Biochemist: The target is RNA 2',3'-cyclic phosphodiesterase from Bacillaceae: MRLFITINMSSQVKEEIVNLMPNIKLKFQGGRWVPKENMHITMLYLGEVPDEKLGSVDKAMFEAIKGIDPFELWVEGIGAFPNTKKPNILWAGVQGELKFLIKLYRQLLKEVQNEGLPYDAKPHFKPHLTLARKISTIANDDDIFLKTSSWRVDSLELYQSIFINGGVKYKRLLSKKF

The starting design is a 69-residue minibinder: MPRYLVLESLDDDDEPVDDMNFDLSDLPELASFYPRMAPVFAEARALRASGVREGIFSVDGRRYEFRFF

Folding the sequences together gives this model.
Amino acid sequence: MRLFITINMSSQVKEEIVNLMPNIKLKFQGGRWVPKENMHITMLYLGEVPDEKLGSVDKAMFEAIKGIDPFELWVEGIGAFPNTKKPNILWAGVQGELKFLIKLYRQLLKEVQNEGLPYDAKPHFKPHLTLARKISTIANDDDIFLKTSSWRVDSLELYQSIFINGGVKYKRLLSKKF
Amino acid sequence: MPRYLVLESLDDDDEPVDDMNFDLSDLPELASFYPRMAPVFAEARALRASGVREGIFSVDGRRYEFRFF
């Protein structure tokens, strides 16, 4: 199973982004735009994990949240990978109590390493919310402003992608509340 | 000559679940600090050297879509 770990994100914040999406779309051409239900902020991509290793993932997530108190984030700003002149991936920025998010990421990475699990180490951990992929051209350097309400981050979530009813859905396998 | 690498981590249905962006000149140093990414960066550099601009590859049970810019 290919697995990834996220932080929780409120449905209200996702809905706020969806309501702003039509205005954002006017500034770009092409792209596959991420539906509300698939909006997420990835902490760590694990890749292929054998079913018998799910206990090791559970343990890593449990240890990673120790000493982490709930904290506040919000979504603000728009950027692109590789850059705004050659936009391919369009993303929204993450703001708020970022020092706790980075601490949580570092603890998660350490505990995944201790369990011998597969993972992507992100040398430049840049928390973001992907809005669209395969944008073909044209940032009109523009007055698009994206800012959401804040939400309480208080869990790590483990997801698997599954193909159900002609679409991709993320199945939550584990949740570690802190 | 391409300068940037965009990597997307793929799920079981080859849908992207994570995005990464690298300056290609940083990859040798990043590989030394992040040994588990070293095989990923090595494959990306080999693909760049071969003239391939985009595609999909797998390393250690991890599957990526790549693009050079």

How does it sit?

Structural biologist: Every structure and binding outcome here is computed by a prediction model, and none is measured. The binder's first two strands and their acidic connecting loop lie against the target's strands, meeting hydrophobic F4, Y45, F81 and I89 and basic R2 and R133. Its helices and fourth strand meet the target loop from Y119 to P123.

Biochemist: What does N21Q do in the binder's second strand?

Structural biologist: Predicted affinity decreases. N21 rests against target F81 and P82 and hydrogen-bonds to the P82 backbone. Glutamine's extra carbon may place the amide less comfortably, but the mutant has no reliable pose to check.

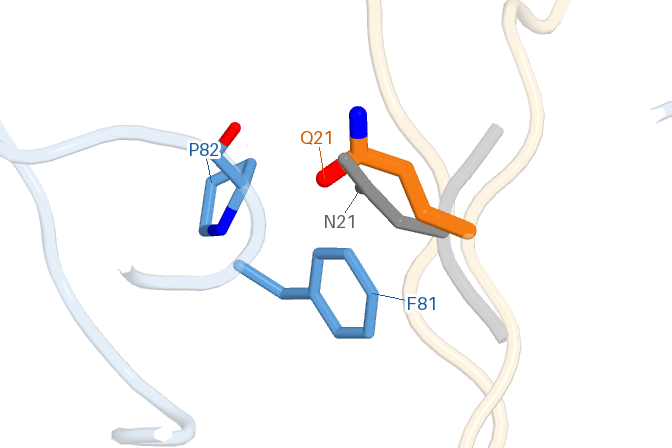
N21Q beside target F81 and P82, with the old side chain gray, the new one orange and target residues blue. The close-ups each come from a single predicted structure, whose polar contacts are dashed; a bond that most other predictions lack is treated as absent in the text.

Biochemist: And V6W, in the first strand?

Structural biologist: It is predicted to be strongly deleterious. V6 nestles against target F81, P82 and I89. The model cannot place the mutant confidently, and tryptophan is probably too bulky for that patch.

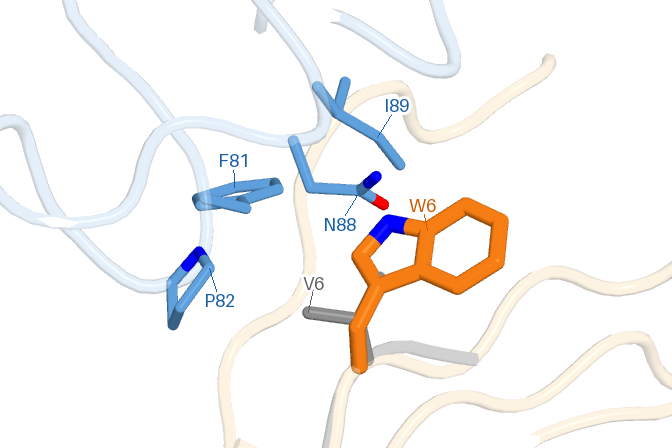
V6W laid onto the earlier pose, with target F81, P82, N88 and I89.

Biochemist: What about L10I, further along?

Structural biologist: Predicted affinity falls sharply, leaving the pose uncertain. L10 hydrogen-bonds to target Y45 through its backbone, so the contacts offer no direct explanation. Isoleucine branches nearer the backbone and might distort it.

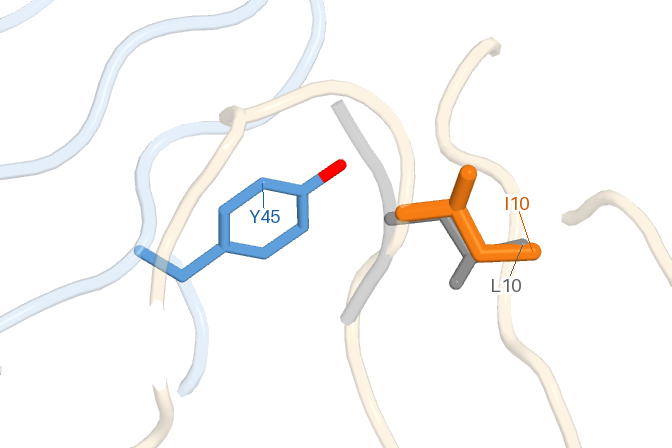
L10I overlaid on the earlier pose, beside target Y45.

Biochemist: How does V17L fare in the second strand?

Structural biologist: It is far less likely to bind, by the model. V17 touches target F4, Y45 and Y170 while its backbone hydrogen-bonds to H40 and T42. No dependable pose emerges, but the longer leucine could push that backbone away from its partners.

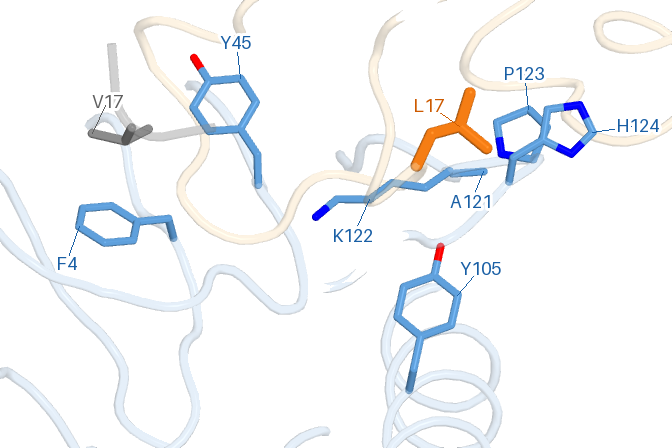
V17L laid onto the earlier pose, with target residues including F4, Y45 and K122.

Biochemist: And R63G, in the fourth strand?

Structural biologist: It is predicted to impair binding severely. R63 lies against target R2 despite their like charges. Glycine removes that surface and may loosen the strand, though the mutant's placement is unresolved.

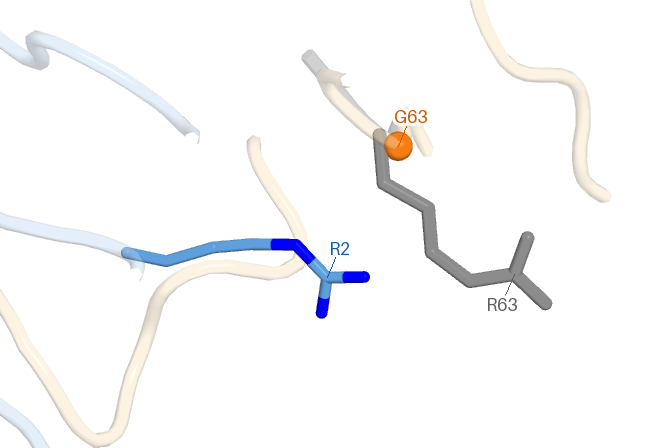
R63G overlaid on the earlier pose, beside target R2.

Biochemist: What happens with S32A, in the first helix?

Structural biologist: Predicted affinity increases, making this mutant the current lead. Neither residue touches the target consistently, but binder Y64 gains contact with target Y45, and binder F69 with target K86. Alanine favors helices, so it may steady the fold.

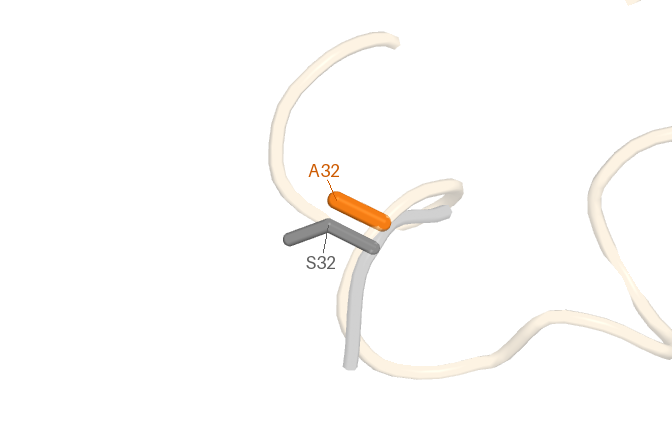
S32A, with no target residue close enough to draw.

Biochemist: What does N21Q do on that background?

Structural biologist: It is again predicted to be deleterious. Q21 keeps asparagine's contacts with target F81 and P82, including the hydrogen bond. However, binder R63 loses a backbone hydrogen bond to target Y45, and binder F69 leaves target K86. Accommodating the longer side chain may shift the binder.

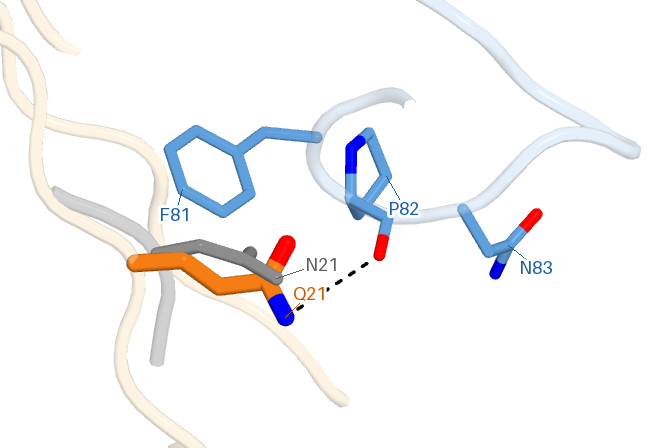
N21Q with target F81, P82 and N83.

Biochemist: And R36I, in the second helix?

Structural biologist: This mutation is predicted to improve binding, and joins S32A in the current lead. Both side chains lean on target Y119, but isoleucine may suit the ring by offering a less flexible, nonpolar surface. Meanwhile, binder M20 gains contact with target K122, and binder D12 loses a backbone hydrogen bond to target R2.

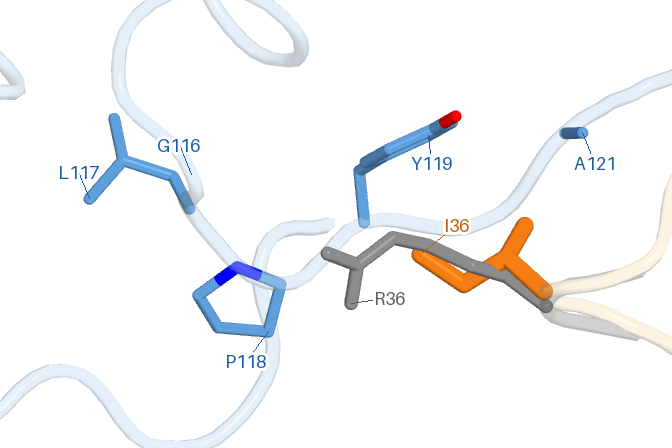
R36I with target G116, L117, P118, Y119 and A121.

Biochemist: What about D18G, in the second strand?

Structural biologist: Predicted affinity drops steeply, and no convincing pose remains. D18 sits against target T42 and forms a salt bridge with K122. Glycine has no side chain for either role, and its flexibility probably adds to the cost.

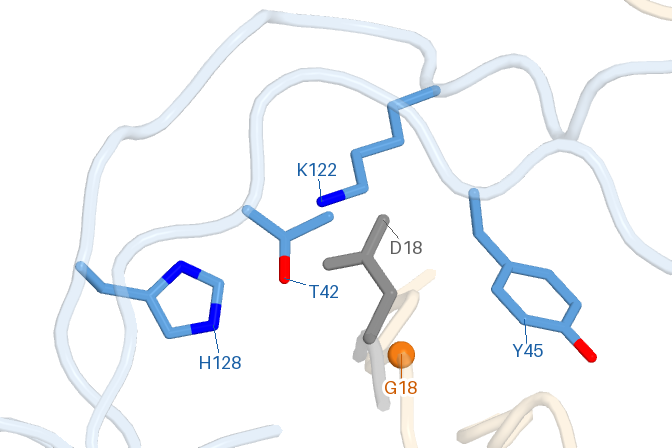
D18G with target T42, Y45, K122 and H128.

Biochemist: How does V6S fare?

Structural biologist: By the model, it is much less likely to bind, and its placement is uncertain. Small, polar serine is a poor substitute for valine against target F81, P82 and I89. Together with V6W, this suggests the patch needs a side chain both hydrophobic and compact.

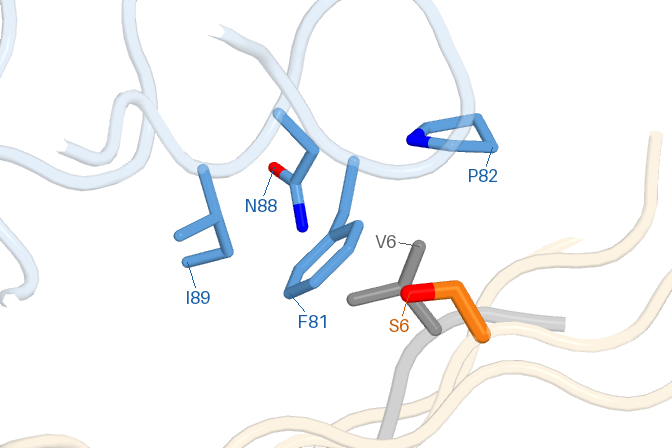
V6S with target F81, P82, N88 and I89.

Biochemist: And F69L, at the binder's C-terminus?

Structural biologist: It is predicted to be neutral, so the current lead keeps F69. Leucine still touches target P82 and N88 but loses K86. Binder D12 gains a hydrogen bond to target Q160, while binder V6 loses target P82 and binder D18 approaches the like charge of target D120. These changes may cancel out.

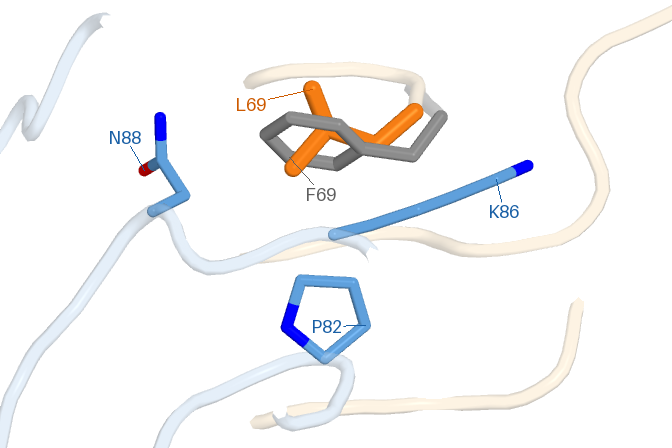
F69L with target P82, K86 and N88.

Biochemist: What does D13Y do in the acidic loop?

Structural biologist: Predicted affinity increases greatly, and the mutation enters the current lead. D13 hydrogen-bonds to the backbone of target F163. Tyrosine also makes such a bond while spreading across target S161, I162, F163 and V168. Its ring probably buries a largely hydrophobic surface that aspartate leaves exposed.

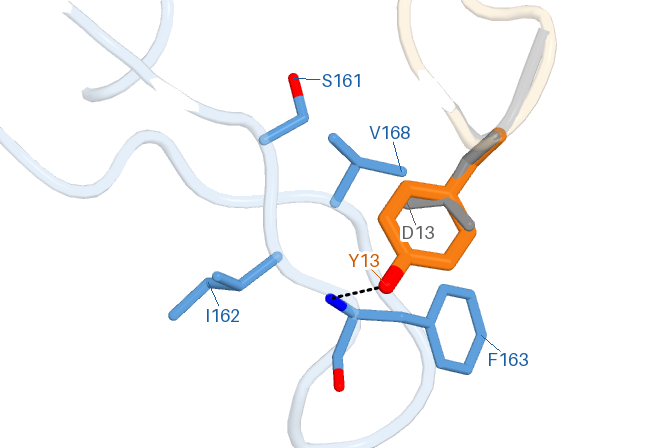
D13Y with target S161, I162, F163 and V168.

Biochemist: And R63K?

Structural biologist: The model predicts it to be highly deleterious. Lysine only grazes target R2, and the backbone hydrogen bond to target Y45 disappears. Binder D11 also loses hydrogen bonds to target R2 and S161, and binder D12 loses contact with target M1. Considering R63G too, arginine's broad, flat end seems to offer support that charge alone cannot.

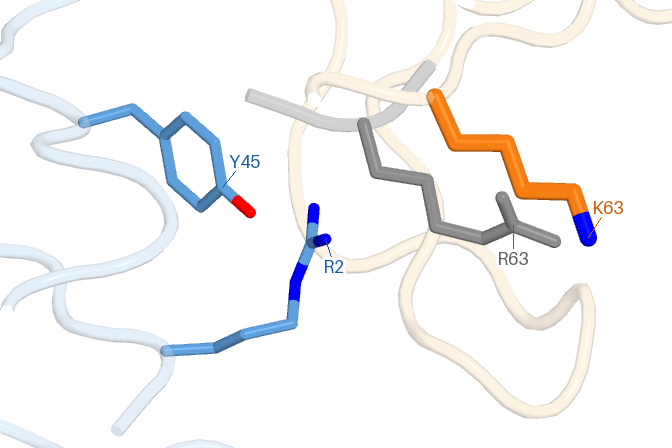
R63K with target R2 and Y45.

Biochemist: What about Y34W, between the helices?

Structural biologist: It is predicted to impair binding greatly. Y34 rests on target A121 and P123. The larger ring may not fit against that loop, though there is no trustworthy pose to confirm it.

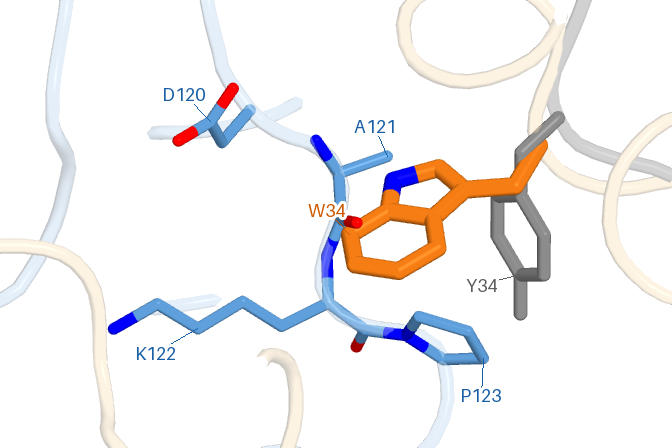
Y34W laid onto the earlier pose, with target D120, A121, K122 and P123.

Biochemist: And D19G, in the second strand?

Structural biologist: Predicted affinity decreases sharply, with no settled pose. D19 touches target F81 and I89, hydrogen-bonds to H128 and T130, and forms a salt bridge with R133. Removing its side chain presumably dismantles that network.

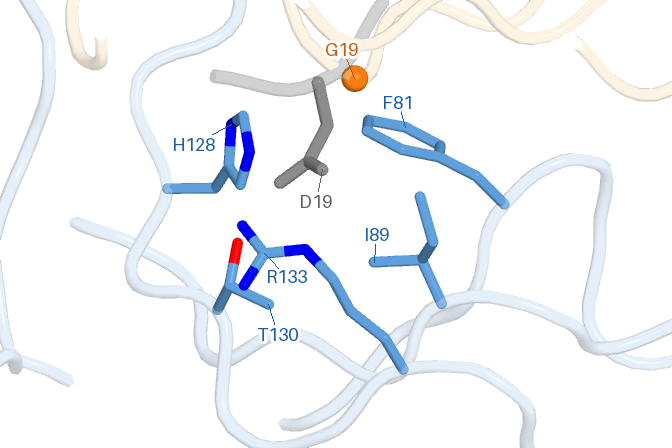
D19G overlaid on the earlier pose, with target F81, I89, H128, T130 and R133.

Biochemist: Which design comes out best overall?

Structural biologist: The one carrying S32A, R36I and D13Y, which has a confidently modelled interface and is predicted to be far more likely to bind than the start: MPRYLVLESLDDYDEPVDDMNFDLSDLPELAAFYPIMAPVFAEARALRASGVREGIFSVDGRRYEFRFF

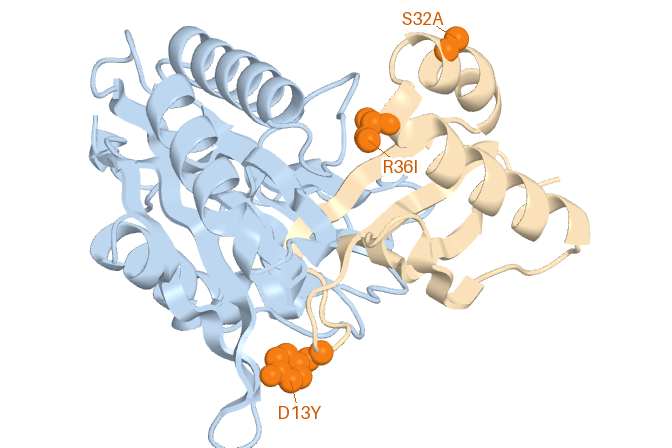
The whole final complex, with the target pale blue, the binder pale orange and side chains that differ from the start as orange spheres.

Biochemist: So what does this target want from a binder?

Structural biologist: The predictions favor compact hydrophobic residues at binder positions 6 and 17, facing the target's F81 and F4 patches. They favor aspartates at 18 and 19, paired with target K122 and R133, and arginine at 63 beside target R2. Tyrosine at 13 covers the target's F163 patch, isoleucine at 36 suits target Y119, and alanine at 32 may help indirectly. Position 69 accepts phenylalanine or leucine.

They argue against glycine at 18, 19 or 63, serine at 6, and extra bulk at 6, 17, 21 or 34. Even the conservative L10I and R63K are predicted to be very costly, so preserve side-chain shape along these strands as carefully as charge.